The target was a PIN domain-containing protein from Gammaproteobacteria.

Target sequence: MDNKYHKLYVVDTSVTAKLFIDEELGYEVKQIYRQAIRKEFYLLAPELTCYELTNVLTKAAMPLAEVKEHLRFFEELIKNETLTIVPYSLEILNKASEIASIDTKGQGYISSFDATFHALAILMNAVFITADKSHYRKTKDLVGSIVLLENFYSTG

Starting binder sequence: MSDEEIREKVIKNGSNSSDESIKILLVLLLRIKNEEEIKGILKSLTSEELEKLIKYIKENYSSEKAQKLKKIVIEAAEEKKKKEQ

Structure prediction before any mutation:
Amino acid sequence: MDNKYHKLYVVDTSVTAKLFIDEELGYEVKQIYRQAIRKEFYLLAPELTCYELTNVLTKAAMPLAEVKEHLRFFEELIKNETLTIVPYSLEILNKASEIASIDTKGQGYISSFDATFHALAILMNAVFITADKSHYRKTKDLVGSIVLLENFYSTG
Amino acid sequence: MSDEEIREKVIKNGSNSSDESIKILLVLLLRIKNEEEIKGILKSLTSEELEKLIKYIKENYSSEKAQKLKKIVIEAAEEKKKKEQ
């Protein structure tokens, strides 16, 4: 039986930012959020995403009034539970530390911030949607529970 | 809050009314600049959802942008009805 393992996704901040900033794969992210608005599946993010999104928007060369309007819509997505913000916990910090400490066999370090999103996905039995190919490559075999945004809607 | 409690809250609260979902979808659609993206999103909606969007726009919005969106939604609804025949 299909179950709720495949109904929960964690989105990193760069994925959510594509709702507000015209970037590659923006259409795919709008479709992901449409499906979440319709409750076809559920989106999660750690509390960290709120501050990272604020940073991305303030650095995006747009008027402050526009930044504030985007943050208001982001708040609406949280209030209607299209996106669920998970507060920090020691359990998340410990799992993120484990992921960030993985020996990637010369592929470079895993950022503890990226590891936080991935940790949440592991702990919630969710799948981490990321546009970060480097993080995906480092972790797909050693951690799992991850999909590239560009492949989310592909049949293969 | 435990992972089980968070997961259960997420799934339980995901039963928001279709009317509330339509309001948020409208706000999303109004923020999209690319008409082809709008059309792609509308293809994924039911005839009932499209009719609710039309009604909600008519009752709540008068801007030029909203009127342009309403026209696009009407065309999408007509196309979907043809395919259902």

All structures and binding outcomes here were predictions, with no experimental measurements behind them.

The read on Arg7Glu was a large predicted loss in affinity. In the binder's first helix, Arg7 had rested against target Leu8 and hydrogen-bonded to the backbone of target Met124. Glutamate, shorter and oppositely charged, presumably could not replace those interactions, and the mutant could not be placed reliably on the target. The starting binder remained the working design.

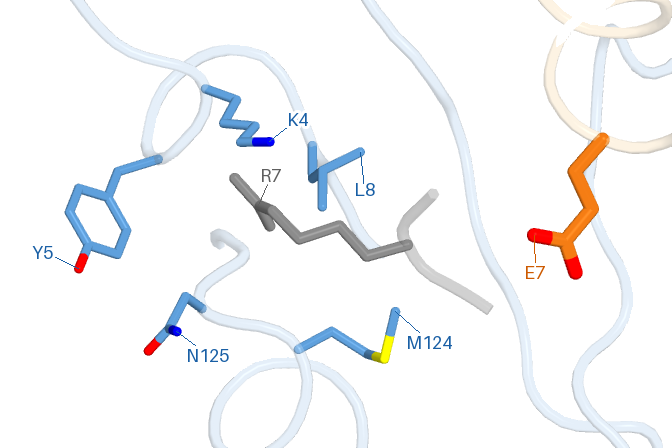
Arg7Glu is overlaid on the earlier pose near target Leu8 and Met124, with the old side chain gray, the new one orange and target residues blue. Here and below, any dashes link polar atoms that lie close in one sampled model; the text counts only contacts that most of the models share.

Against the target, Leu45Gln was predicted to perform far worse than the working design, and it was dropped. Binder Leu45, in a loop, had only grazed target Arg34 and Arg38, yet the mutant had no dependable pose. Such light contacts did not explain the loss; the leucine may have supported the binder's own fold.

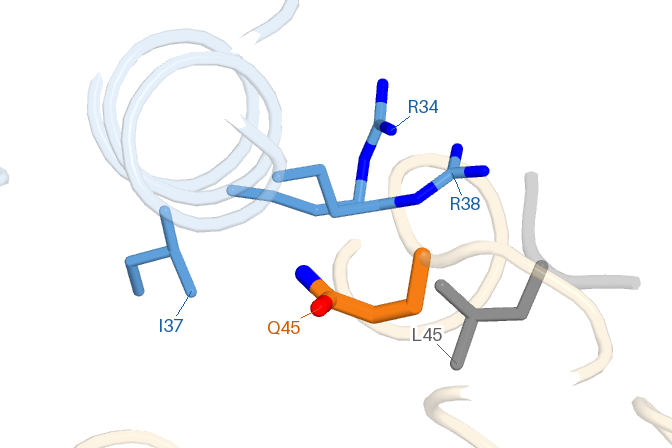
Leu45Gln is overlaid on the earlier pose near target Arg34, Ile37 and Arg38.

When Ser44Thr was put into the binder's third helix, predicted affinity held. Like serine, threonine lay against target Arg34 and hydrogen-bonded through its backbone to target Arg38. It added a hydrogen bond to Arg34 without evident benefit, and serine stayed.

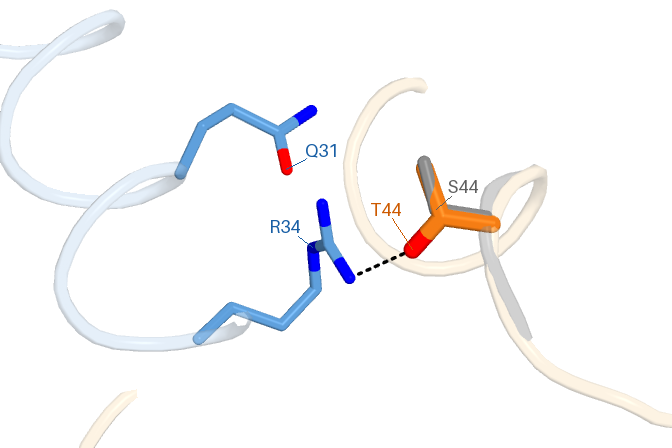
Ser44Thr is shown with target Gln31 and Arg34.

With Asp3Leu, the binder's predicted affinity rose sharply. Asp3, in the first helix, had touched target Leu123 and Met124 while holding its negative charge close to target Glu91. Leucine kept the first two contacts and also settled against target Glu91 and Ile92. Relieving charge repulsion while covering a largely hydrophobic patch probably explained the gain. This mutant became the working design.

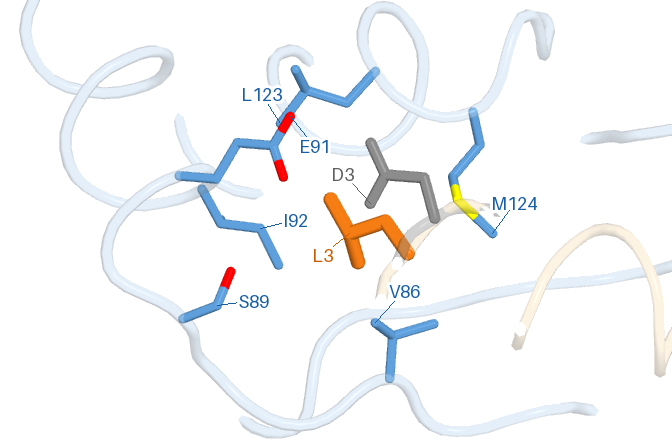
Asp3Leu is shown with target Glu91, Ile92, Leu123 and Met124.

The predicted verdict on Asn16Lys was no real difference. Binder Asn16, in a loop, had made no lasting contact, whereas lysine reached target Lys39 and formed a salt bridge with target Glu81. Elsewhere, binder Arg31 lost its salt bridge to target Glu69, perhaps offsetting any benefit. The working design was unchanged.

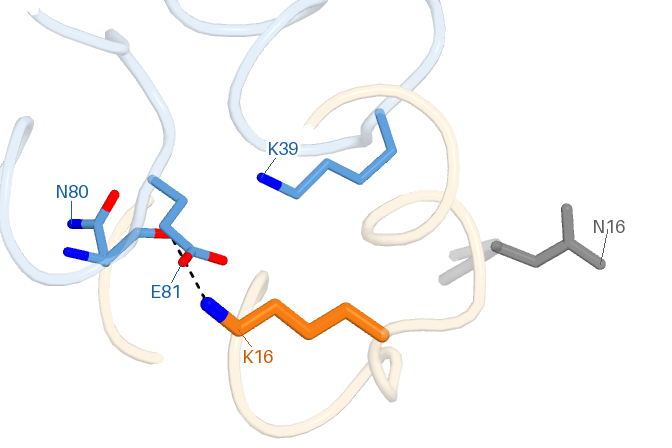
Asn16Lys is shown with target Lys39, Asn80 and Glu81, with the old binder overlaid on the new pose.

Ile41Leu performed on par with the working design in the predictions. In the binder's third helix, isoleucine had leaned on target Arg34, while leucine also reached target Tyr27, Lys30 and Gln31. Binder Leu45 moved against target Arg38, and binder Ser44 traded its packing on Arg34 for a hydrogen bond. Broader contact alone brought no clear advantage, and the mutation was set aside.

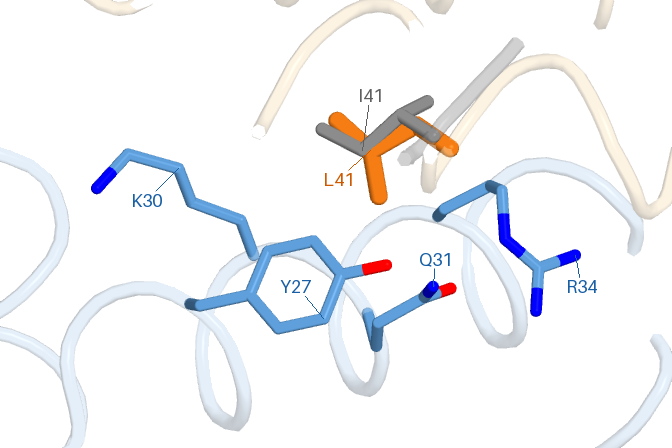
Ile41Leu is shown with target Tyr27, Lys30, Gln31 and Arg34.

When Leu28Asn + Arg31Asn + Glu37Asp + Glu49Arg went into the binder, predicted affinity fell steeply, and no reliable pose emerged. Binder Leu28 and Arg31, in the second helix, had both covered target Phe73, with Arg31 also pairing with target Glu69 and hydrogen-bonding to target His70. Binder Glu37 and Glu49 had formed salt bridges with target Lys30 and Arg38, respectively. Shortening three side chains and reversing a charge could have disrupted all of these interactions, so no single mutation could be blamed. None was kept.

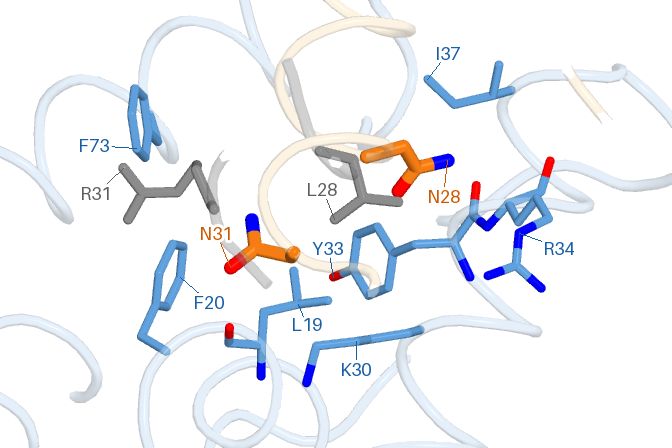
Leu28Asn and Arg31Asn are shown with target Phe20, Ile37 and Phe73.

Through Asn16Lys + Glu20Ala + Ile41Leu + Ser44Gly, the binder gained predicted affinity. Binder Leu41 again spread across target Tyr27, Lys30, Gln31 and Arg34, now adding a backbone hydrogen bond to Arg34. Binder Gly44 gave up serine's contacts with target Gln31 and Arg34 but made a backbone hydrogen bond to target Arg38. Binder Ala20 brushed target Asn80, where glutamate had made no lasting contact, and binder Lys16, like the asparagine before it, found no stable partner. Elsewhere, binder Ile24 picked up target Phe73 and Leu77, and binder Leu45 settled on Arg38.

The smaller side chains may have let the helices sit more snugly. However, Asn16Lys and Ile41Leu had each been neutral alone and the other two were never isolated, so the credit belonged to the combination. All four entered the working design.

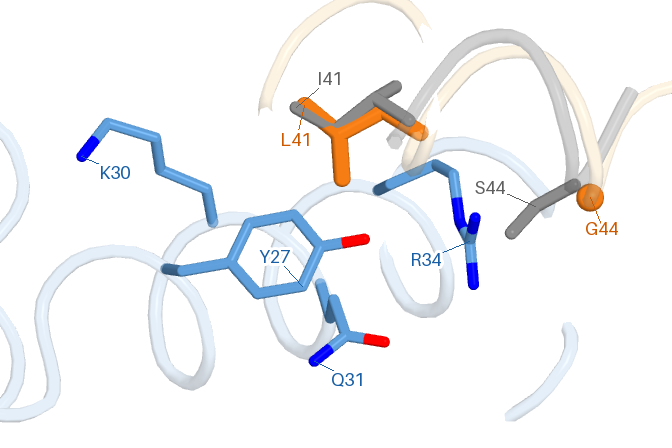
Ile41Leu and Ser44Gly are shown with target Tyr27, Lys30, Gln31 and Arg34.

The read on Val10Ala was probably no real change in predicted affinity. In the binder's first helix, valine had rested on target Tyr42, Leu44 and Thr84. Alanine only skimmed Tyr42 and Thr84, and binder Leu28 lost touch with target Ile37. These contacts seemed dispensable here, though valine was retained.

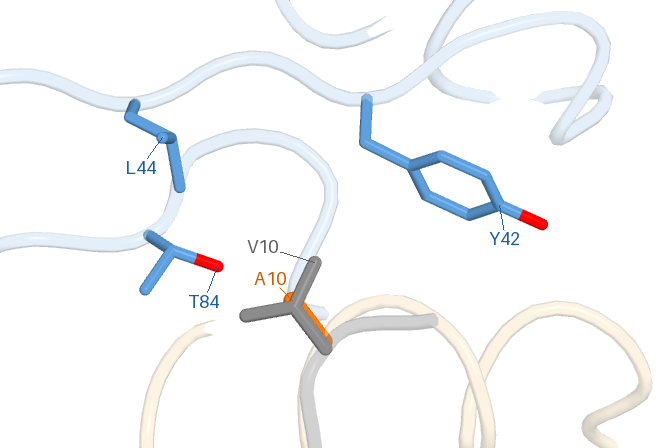
Val10Ala is shown with target Tyr42, Leu44 and Thr84.

Against the target, Gly40Trp fared far worse than the working design in the predictions. Gly40, in the binder's third helix, had lain lightly against target Tyr27 and Arg34. Tryptophan hydrogen-bonded to Tyr27 and pressed against both it and target Gln31. Binder Glu37 gained packing on target Lys30, but binder Leu41 lost Tyr27. The bulky ring may have crowded a close approach between helices, although the contacts alone did not account for so large a loss. Glycine stayed.

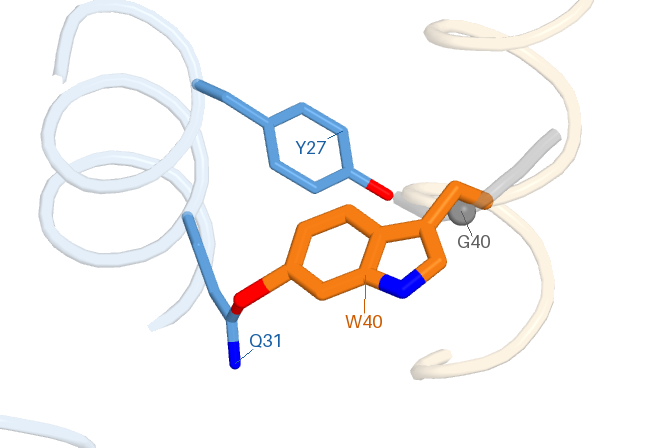
Gly40Trp is shown with target Tyr27 and Gln31.

When Asn13Ser was introduced into the binder's first helix, predicted affinity held steady. Asparagine had by now only brushed target Glu81, and serine made similarly faint contact with target Lys39, Tyr42 and Glu81. Either polar residue seemed acceptable at this peripheral site, and asparagine was kept.

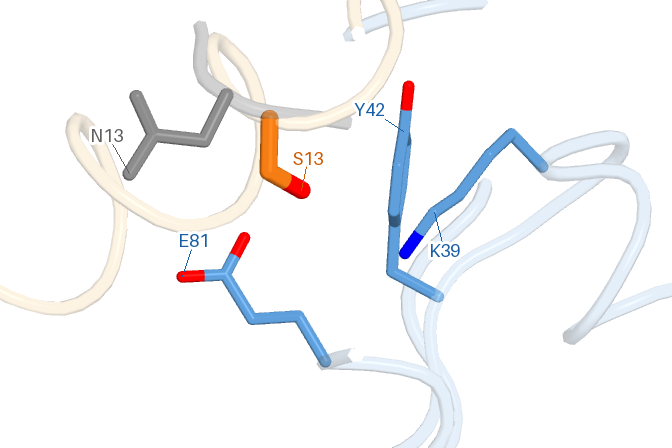
Asn13Ser is shown with target Lys39, Tyr42 and Glu81.

With Arg7Ala + Ile11Glu + Asn13Ser + Leu25Lys, predicted affinity dropped sharply, leaving no trustworthy pose. Alanine removed the side chain through which binder Arg7 had engaged target Asn3, Leu8 and Met124. Charges replaced binder Ile11, which had lain on target His6, Leu8 and Tyr42, and binder Leu25, which had covered target Ile37. Asn13Ser had been harmless alone, so suspicion fell on the other three without separating them. The set was discarded.

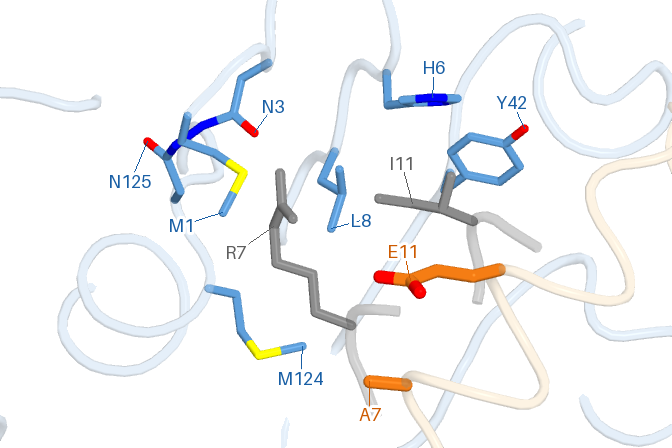
Arg7Ala and Ile11Glu are overlaid on the earlier pose near target Asn3, His6, Leu8, Tyr42 and Met124.

The verdict on Leu28Gln was a predicted loss in affinity. From the binder's second helix, leucine had spanned target Ile37 and Phe73. Glutamine lost both contacts and instead hydrogen-bonded to the backbone of target Lys30. That bond apparently could not repay the lost hydrophobic packing, so leucine stayed.

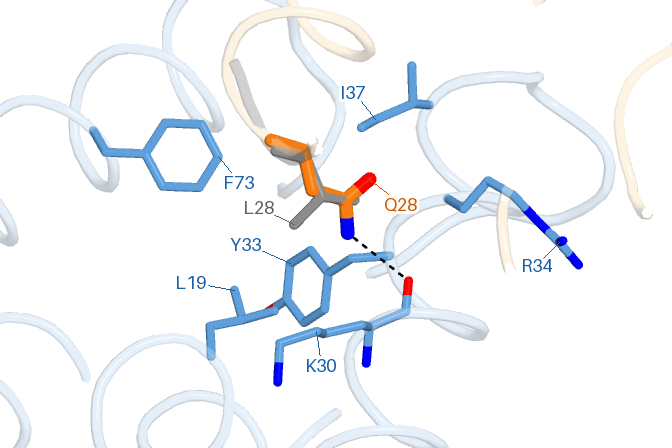
Leu28Gln is shown with target Lys30, Ile37 and Phe73.

Ile6Val + Gly14Tyr + Ile32Glu + Glu37Ser was predicted to perform far below the working design. Binder Val6 preserved isoleucine's contacts with target Val86 and Met124, and binder Tyr14 lay against target His6 and Tyr42, where glycine had only skimmed target Lys39 and Tyr42. Binder Glu32 replaced packing on target Lys30 with a salt bridge, while binder Ser37 lost its predecessor's bridge to that lysine.

Elsewhere, binder Arg7 left target Leu8 and moved its hydrogen bond from the backbone of target Met124 to that of Leu123. Binder Ile24 lost target Leu77, and binder Leu28 gained target Arg34. Disturbing Arg7 may have been costly, but no individual mutation could be held responsible, and none was carried forward.

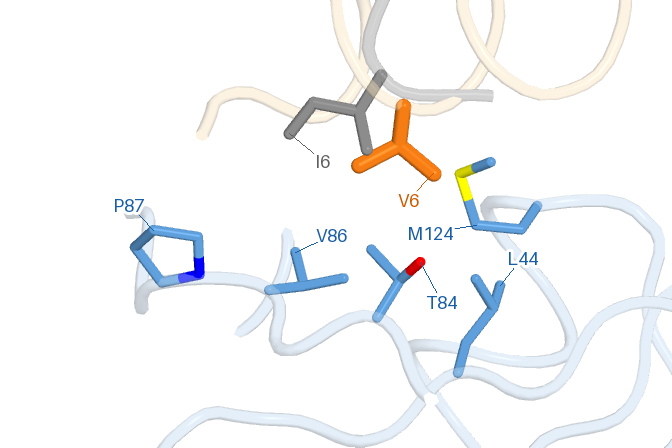
Ile6Val is shown with target Leu44, Thr84, Val86 and Met124.

When Leu3Trp + Arg7Gln + Ile24Met + Leu28Arg went into the binder, predicted affinity fell heavily, and the mutant could not be positioned with confidence. The set enlarged binder Leu3 beside target Ile92 and Leu123 and removed the reach and charge of binder Arg7. It also replaced binder Ile24 and Leu28, which had shared target Ile37 and Phe73. The loss agreed with earlier results at positions 7 and 28, though the effects could not be separated. The working design stood.

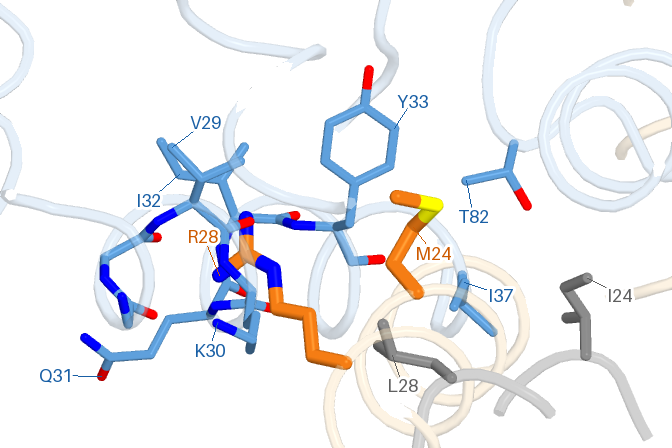
Ile24Met and Leu28Arg are overlaid on the earlier pose near target Lys30, Tyr33 and Ile37.

The best design overall carried Asp3Leu + Asn16Lys + Glu20Ala + Ile41Leu + Ser44Gly. It was predicted to bind far better than the starting binder, with a confidently modelled interface.

Final binder sequence: MSLEEIREKVIKNGSKSSDASIKILLVLLLRIKNEEEIKGLLKGLTSEELEKLIKYIKENYSSEKAQKLKKIVIEAAEEKKKKEQ

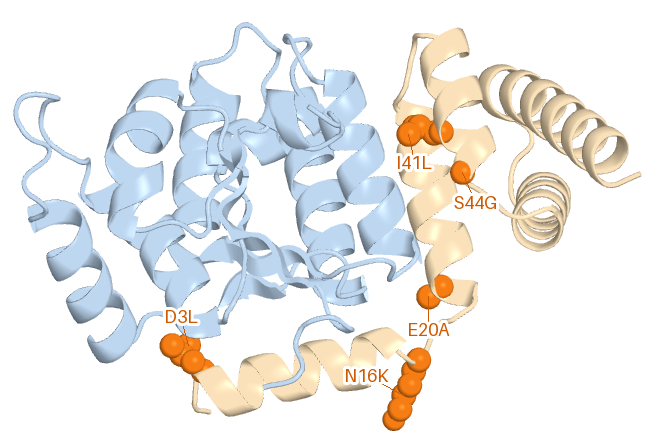
The final complex is shown with the target pale blue, the binder pale orange and the side chains that differ from the start as orange spheres.

For this target, the predictions favored leucine at binder position 3, against target Glu91, Ile92, Leu123 and Met124, and arginine at position 7, reaching target Leu8 and the Met124 backbone. They favored hydrophobic cover of target Ile37 and Phe73, most clearly by binder Leu28, with Ile24 alongside, and leucine at binder position 45. Binder Leu41 and Gly44 suited the target helix bearing Arg34 and Arg38 as part of a combination. Salt bridges from binder Arg31, Glu37 and Glu49 to target Glu69, Lys30 and Arg38 belonged to the favored interface, though none was tested alone.

Binder positions 10, 13 and 16 tolerated the substitutions tried. The predictions argued against acidic residues at positions 3 and 7, polar replacements for Leu28 or Leu45, and a bulky ring in place of Gly40. Extra hydrogen bonds or salt bridges were not enough in themselves to raise predicted affinity.